# Mutating a nanobody against a putative HTH-type regulator

The target is a putative HTH-type transcriptional regulator from Actinomadura macrotermitis, possibly just one domain of it.

Target sequence: MVGVQDPAERLGFLLWHLSQAFNIRAEHALAPLDLTLAQNSALMVLSAHPGASGAELARRCAVTAPAMGRAVDGLVKRGLVERSPRPGSRRIIGLWITSSGVALAERAQELLESIETEILGGFSPAEREEVRRYMVRLVVGAGVYSLT

Starting nanobody, numbered sequentially rather than by an antibody scheme: QVQLQESGGGTVQPGGSLKLSCSAAPELTSDRYVFGWFRQAPGQEREFVAGIGWSKYFTYYADSVKGRFTISRDNAMNAVYLQMNSVKAEDTAVYYCAARPRTSKRRVDEYYDYWGQGTQVTVSS

Here is the predicted structure of the unmutated complex.
């Protein structure tokens, strides 16, 4: 094959494999909590944005509205999220995290932080901050992440 | 029996600061309970002010106080605090500390199970 490059020199290859490695570990870590990655993302977004609509939640979690609807249905059945009319616009259904939802999100956050610590185990504190800064710039530049 | 006890209320000038404290009984441990602050002005319904989960990183605020008030906790002291900055006349109320089980399936801004006696905060010159 002519022009084959070392895969480790290609940013796209590195991003793909790092993302897959993180997601696999995250799924395993959250499985004992019966919590999918989409559901965990929803809990985190609703912690910051109480009363968000299903559409707002789907956009912030970067999933389709039907997929978010199914994820939220599971959270509501478990008492982790509540649907109710939004104040000031009774025709729009808002989503609110419950105390049980916060408790589960706190546990999930601890498990995911352990994965991050493992991945960064060979880095100094200064190197970790540098990685964080460049990763934020990449995510913003790709247009797939909201920092607010 | 007193399960939650507030302190630190008083009179403060507009734009000033005040810190409220809540001491929780030993059985209301932070690993089993979440805490919040509510307030009630005369002739008004009791309203949610701020809440905090077991982790200090999970905090919630009513829109009317966001950016001015900060809730925090000290798990070793089993205590919860409300730092009130840039206070306004509208903040005049009796402030209540409240707790509910972490297993509760109610919204973080709804009904709590345990309540303190309240501490008066008055914003006036």
């Amino acid at each position: 094959m002519v022009g084959v490059q070392d895969p480790a020199e290609r940013l796209g290859f590195l991003l793909w494999h790092l993302s897959q490695a993180f997601n696999i570990r995250a799924e395993h870590a959250l499985a004992p909590l019966d919590l999918t990655l989409a559901q965990n993302s929803a809990l985190m977004v609703l912690s910051a944005h109480p009363g968000a609509s299903g559409a707002e939640l789907a956009r912030r979690c970067a999933v389709t509205a039907p997929a978010m609807g199914r994820a939220v249905d599971g959270l509501v059945k478990r008492g982790l999220v509540e649907r109710s009319p939004r104040p000031g616009s009774r025709r729009i259904i808002g989503l609110w995290i419950t105390s049980s939802g916060v408790a589960l999100a706190e546990r999930a956050q601890e498990l995911l932080e352990s994965i991050e610590t493992e991945i960064l185990g060979g880095f100094s504190p200064a190197e970790r901050e540098e990685v964080r800064r460049y990763m934020v710039r990449l995510v913003v530049g790709a247009g797939v992440y909201s920092l607010t | 029996q007193v399960q939650l006890q507030e302190s630190g209320g008083g009179t403060v000038q507009p734009g000033g600061s005040l810190k409220l404290s809540c001491s929780a009984a030993p059985e209301l441990t932070s690993d089993r309970y979440v805490f919040g602050w509510f307030r009630q002005a005369p002739g008004q319904e009791r309203e949610f002010v701020a809440g905090i989960g077991w982790s200090k990183y999970f905090t919630y605020y009513a829109d009317s106080v966001k950016g001015r008030f900060t809730i925090s906790r000290d798990n070793a002291m089993n205590a919860v605090y409300l730092q009130m900055n840039s206070v306004k006349a509208e903040d005049t109320a009796v402030y209540y500390c409240a707790a509910r089980p972490r297993t509760s399936k109610r919204r973080v801004d709804e009904y709590y199970d345990y309540w303190g006696q309240g501490t008066q905060v008055t914003v006036s010159s």

All structures and binding effects here are computed, not measured.

## Y111N

What happens when the binder's CDR3 tyrosine becomes a smaller, polar asparagine? The predicted effect is positive, and this variant becomes the incumbent. Neither residue touches the target consistently, so contacts do not explain the gain.

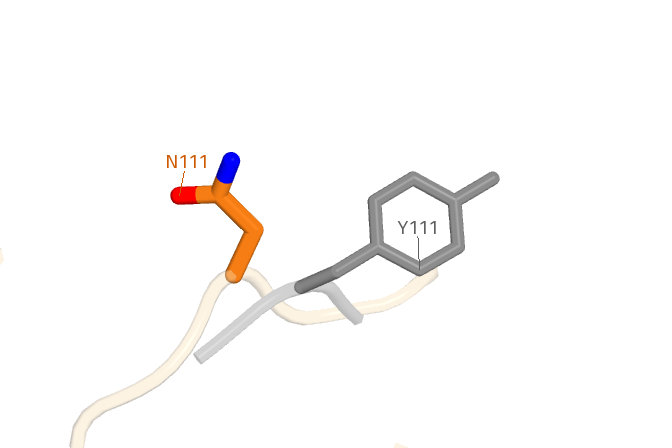
Y111N, with no target residue near enough to draw; close-ups show old side chains in gray, new ones in orange and target residues in blue. Here and below, any dashes link polar atoms that lie close in one sampled model; a bond that most other predictions lack is treated as absent in the text.

## K105R

Can arginine stand in for this CDR3 lysine? Computed binding goes down, so lysine stays. Both rest against target G79, in a loop, but binder R102 loses its backbone hydrogen bond to target S100. The cost may lie in that nearby disturbance.

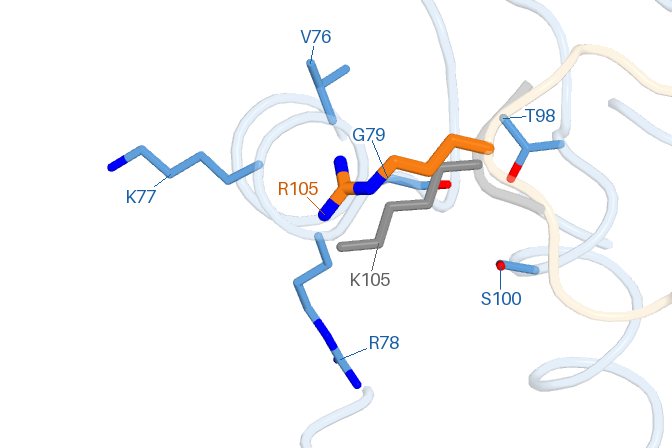
K105R near target R78, G79, T98 and S100.

## Y60N

How does asparagine fare in place of this CDR2 tyrosine? The predicted effect is strongly negative. Binder Y60 lies against target V102, and the variant cannot be placed reliably. A short amide probably cannot cover that hydrophobic side chain as a ring does.

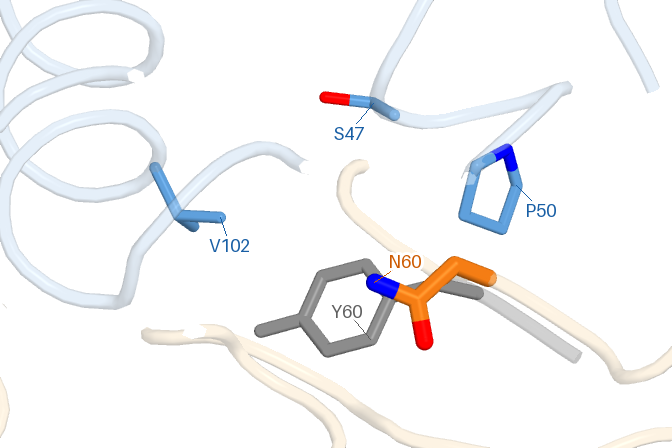
Y60N with target S47, P50 and V102.

## G53Y, W54Y, R106T and E110N

What comes of changing CDR2 and CDR3 together? Computed binding falls sharply, leaving no dependable bound structure. In the incumbent, binder G53 grazes target V102 and E106, while the backbones of binder W54 and R106 bond to target E106 and S99, respectively. Removing binder E110's charge near target E82 could ease repulsion, while tyrosine at 53 could crowd the interface, but these effects cannot be separated.

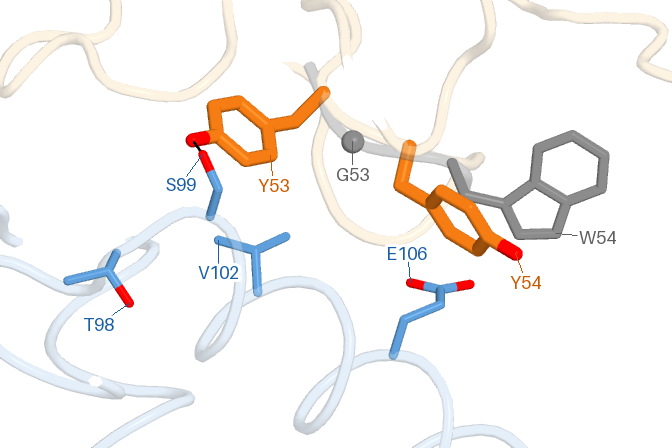
W54Y and G53Y near target T98, S99, V102 and E106.

## F58Y, Y60Q, S104Q and V108T

How does this generally more polar set perform? The predicted effect is heavily negative, and the binding mode becomes uncertain. Binder F58 and Y60 in CDR2 both cover target V102; in CDR3, S104 and V108 form backbone bonds with target S100 and I97. Losing the Y60 ring is a plausible contributor, given Y60N.

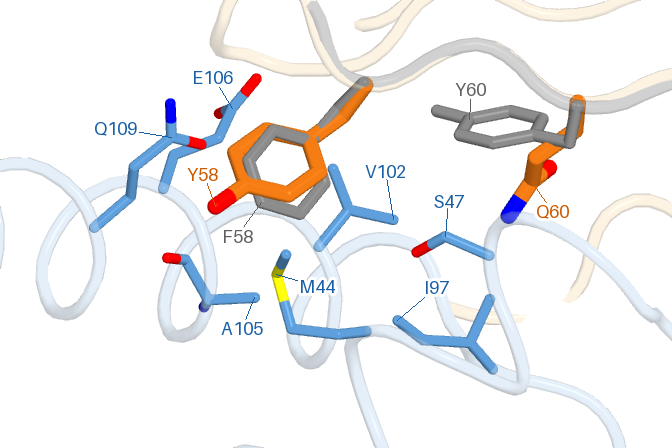
F58Y and Y60Q, overlaid on the earlier pose, near target M44, S47, V102 and E106.

## Y60K, P101A, R102K and R106K

What do these lysines and an alanine bring? Computed binding drops steeply, with no trustworthy pose. The Y60 ring leaves target V102 again. The CDR3 mutations alter binder P101 and R106 beside target S99, and binder R102, which forms a salt bridge with target E106. No single mutation can be blamed.

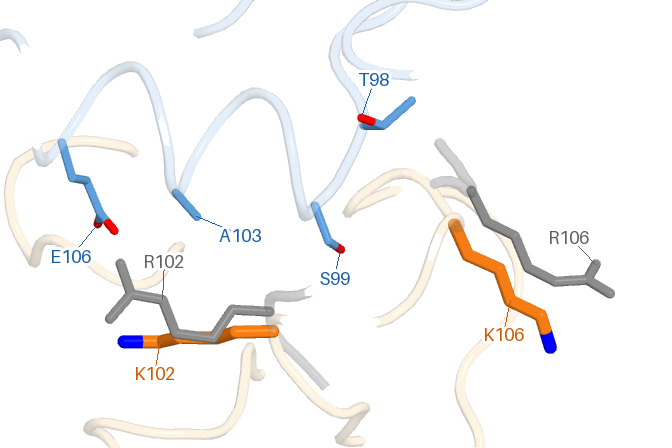
R102K and R106K, overlaid on the earlier pose, with target T98, S99, A103 and E106.

## W54R

What if this CDR2 tryptophan becomes arginine? Computed binding goes up, and W54R joins Y111N in the incumbent. The backbone bond to target E106 persists, and arginine adds a salt bridge to target E110. A long, positive side chain appears to suit this acidic helix face.

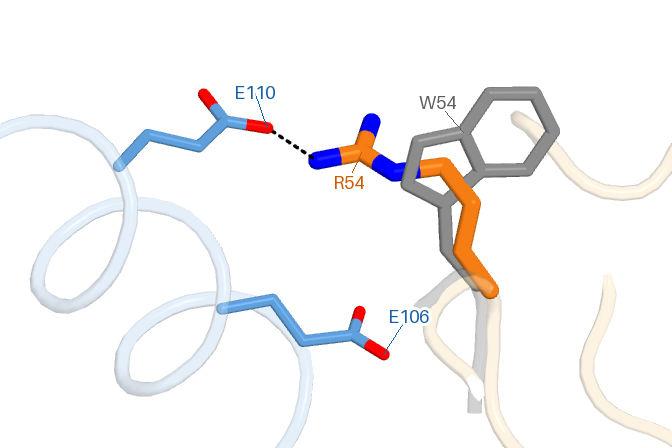
W54R beside target E106 and E110.

## K105N

Will a short, neutral side chain serve at binder position 105? The predicted effect is strongly negative. Yet asparagine still touches target G79 and adds a hydrogen bond to target S100, while binder S104 gains a backbone bond to target S99. The contacts do not explain the loss, though lysine's charge or length may matter.

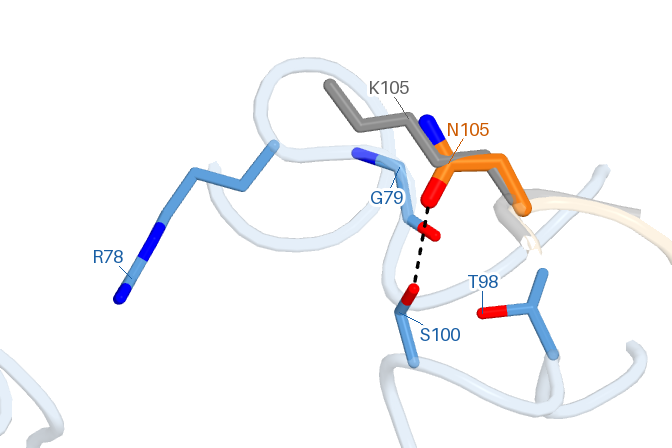
K105N among target R78, G79, T98 and S100.

## F58L, R100Y, S104G and R106S

What follows from one CDR2 mutation and three in CDR3? Computed binding goes far down, and no reliable complex emerges. Binder F58 had broad packing around target V102, while binder R100, S104 and R106 hydrogen-bonded to target S99 or S100. Reshaping CDR3 may upset that network, but the cause is not isolated.

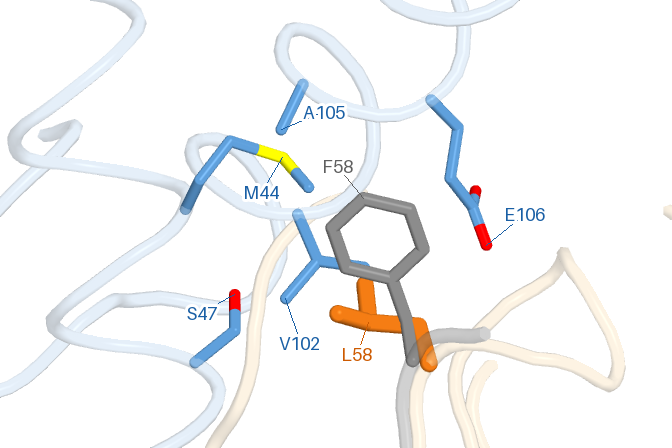
F58L, overlaid on the earlier pose, with target M44, S47, V102, A105 and E106.

## R107L

Can leucine replace this CDR3 arginine? The predicted effect is severely negative, with no convincing placement of the binder. Arginine lies against target E82 and W96 and hydrogen-bonds to target S84, all on strands. Leucine probably lacks the reach and polar tip this surface calls for.

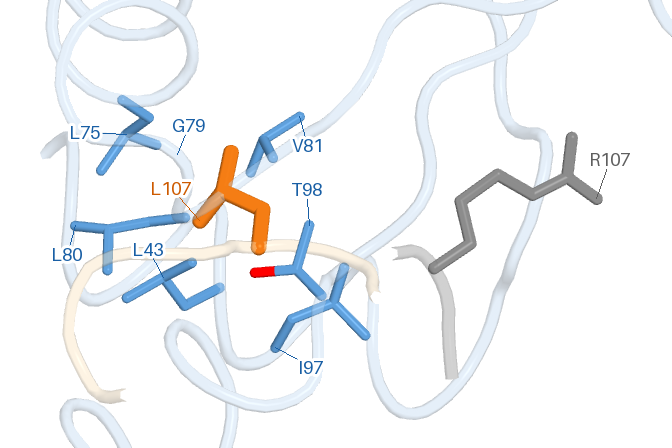
R107L, overlaid on the earlier pose, near target G79, V81, I97 and T98.

## K105R with R54 present

How does this mutation fare in the current incumbent? Computed binding is essentially unchanged, and lysine is kept. Contact with target G79 remains, and this time no neighbouring bond is lost. Arginine's cost here seems to depend on the rest of the binder.

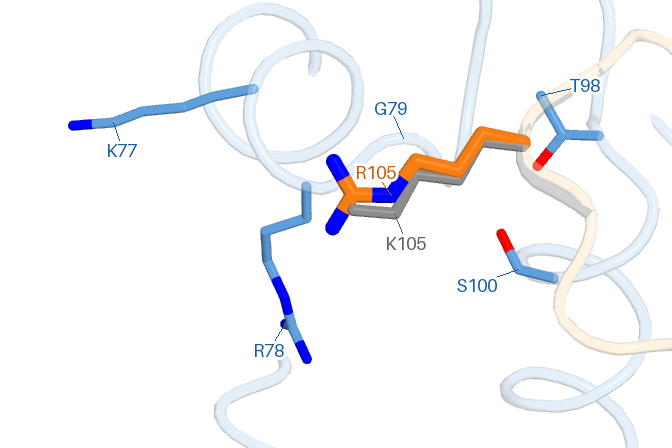
K105R near target K77, R78, G79, T98 and S100.

## G53A

What does an added methyl group do at this CDR2 position? The predicted effect is neutral, so glycine remains. Either residue only brushes target V102 and E106, suggesting room for alanine but little to gain.

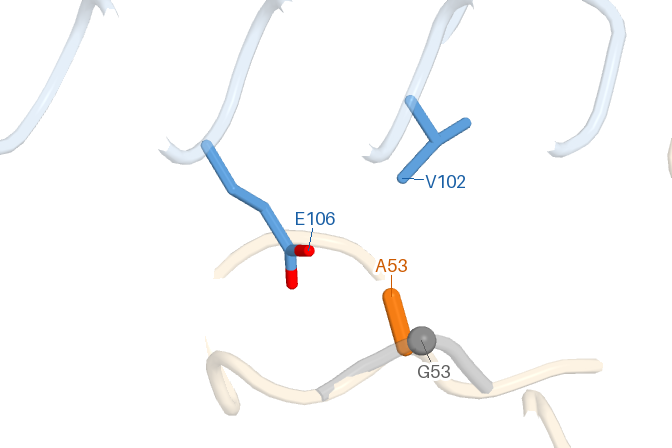
G53A beside target V102 and E106.

## R102K

What does this CDR3 mutation do alone? Computed binding holds about level, and arginine stays. Lysine preserves the backbone bond to target S100, packing on target A103 and the salt bridge to target E106, so either positive residue seems adequate. Elsewhere, binder V34 and R54 gain packing while binder S55 and K66 lose hydrogen bonds.

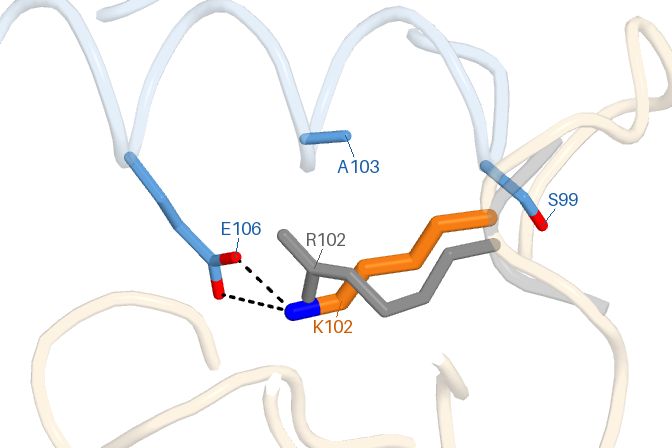
R102K with target S99, A103 and E106.

## S55A

Does this CDR2 serine's hydroxyl matter? The predicted effect is negligible, and the incumbent stands. Alanine loses serine's packing and backbone bond with target E106, so those contacts appear dispensable.

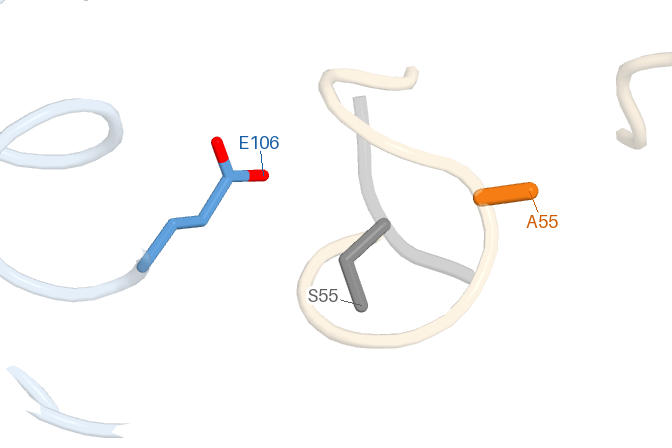
S55A next to target E106.

## S30A, V34F, Y57R and F58S

What happens when CDR1 and CDR2 change together? Computed binding rises, and all four mutations enter the incumbent. Binder position 30 has no stable contact either way. Binder V34 only skimmed target S99, whereas F34 sits against target V102. Binder R57 turns a glancing contact with target E113 into a salt bridge. Binder S58 gives up phenylalanine's broad packing but hydrogen-bonds to target E106.

Binder Y60 and R107 also gain hydrogen bonds to target S47 and E82, respectively. The new ring may take over covering target V102 while R57 extends the charge pairing, but credit belongs to the set.

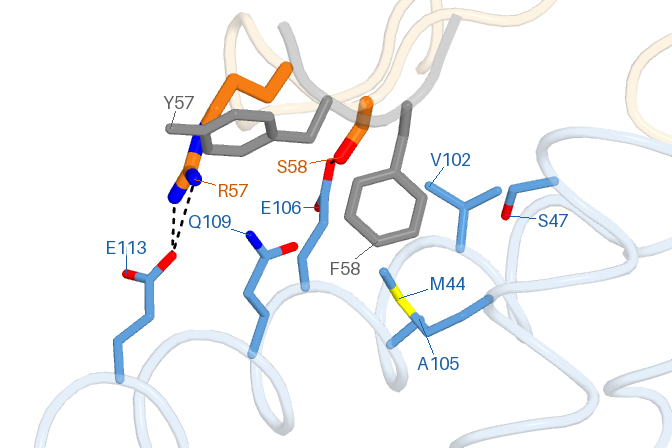
F58S and Y57R with target S47, V102, E106, Q109 and E113.

## F34E, S55E, S58Y and V108L

How do two glutamates and two larger side chains fare? The predicted effect is strongly negative. Binder E34 trades packing on target V102 for a hydrogen bond to target S99, and binder E55 brings negative charge close to target E110. Binder Y58 packs more widely and bonds to target Q109 instead of E106. Binder L108 also spreads its contacts but loses the backbone bond to target I97, while Y60 loses contact with target S47 and I97. Repulsion and displaced contacts may together outweigh the added packing.

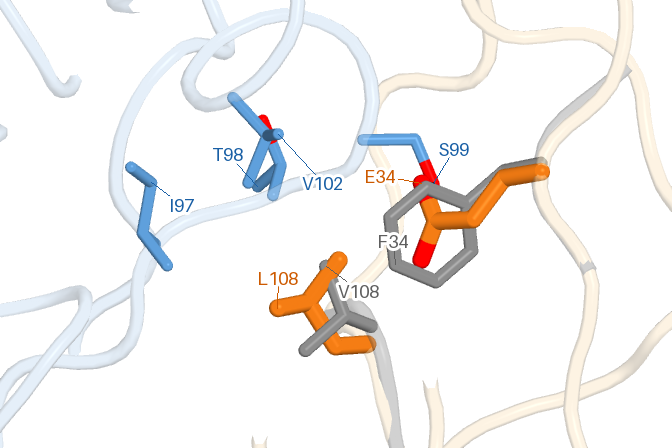
V108L and F34E near target I97, T98, S99 and V102.

## G53P, R102T, S104R and R106Q

What results from a CDR2 proline and rearranged CDR3 charges? Computed binding plunges, and the pose is unresolved. Binder R102, S104 and R106 had backbone bonds to target S99 or S100. Threonine cannot keep the salt bridge to target E106, and proline may strain CDR2 beside target V102, though neither is tested alone.

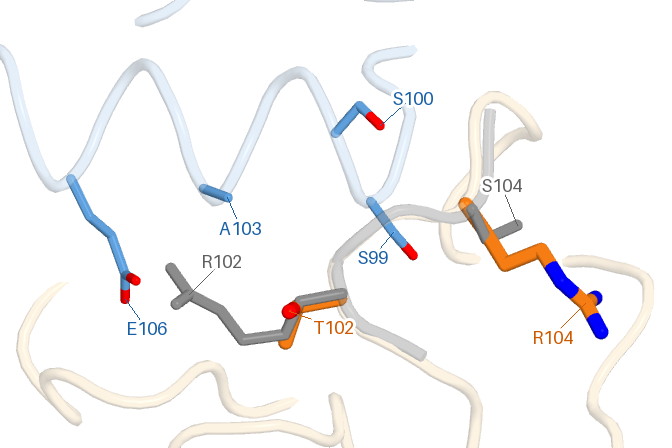
R102T and S104R with target S99, S100, A103 and E106.

## The resulting design and what the target favors

The best design carries S30A, V34F, W54R, Y57R, F58S and Y111N. Its predicted binding is far better than the starting nanobody's, with moderate confidence in the interface.

Final sequence: QVQLQESGGGTVQPGGSLKLSCSAAPELTADRYFFGWFRQAPGQEREFVAGIGRSKRSTYYADSVKGRFTISRDNAMNAVYLQMNSVKAEDTAVYYCAARPRTSKRRVDENYDYWGQGTQVTVSS

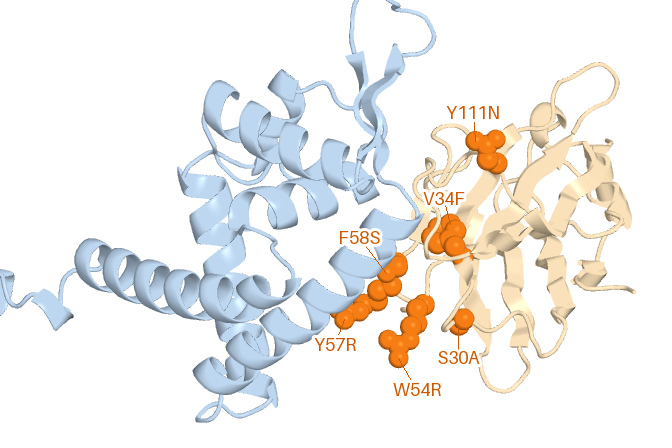
The final complex, with the target pale blue, the binder pale orange and mutated side chains as orange spheres.

The predictions favor positive side chains at binder positions 102, 54 and 57, facing target E106, E110 and E113, respectively. They also favor aromatic cover for target V102, supplied by binder Y60 and F34, with a small polar residue acceptable at binder position 58. Support for F34, R57 and S58 comes only as a group.

In CDR3, the predictions favor keeping R107 against the target's strands, lysine at 105, and the backbone bonds from binder R102, S104, R106 and V108 to target I97, S99 and S100. They disfavor replacing the Y60 ring, putting leucine at 107 or asparagine at 105, and, less certainly, adding negative charge beside the acidic helix. Extra contacts alone do not guarantee better computed binding.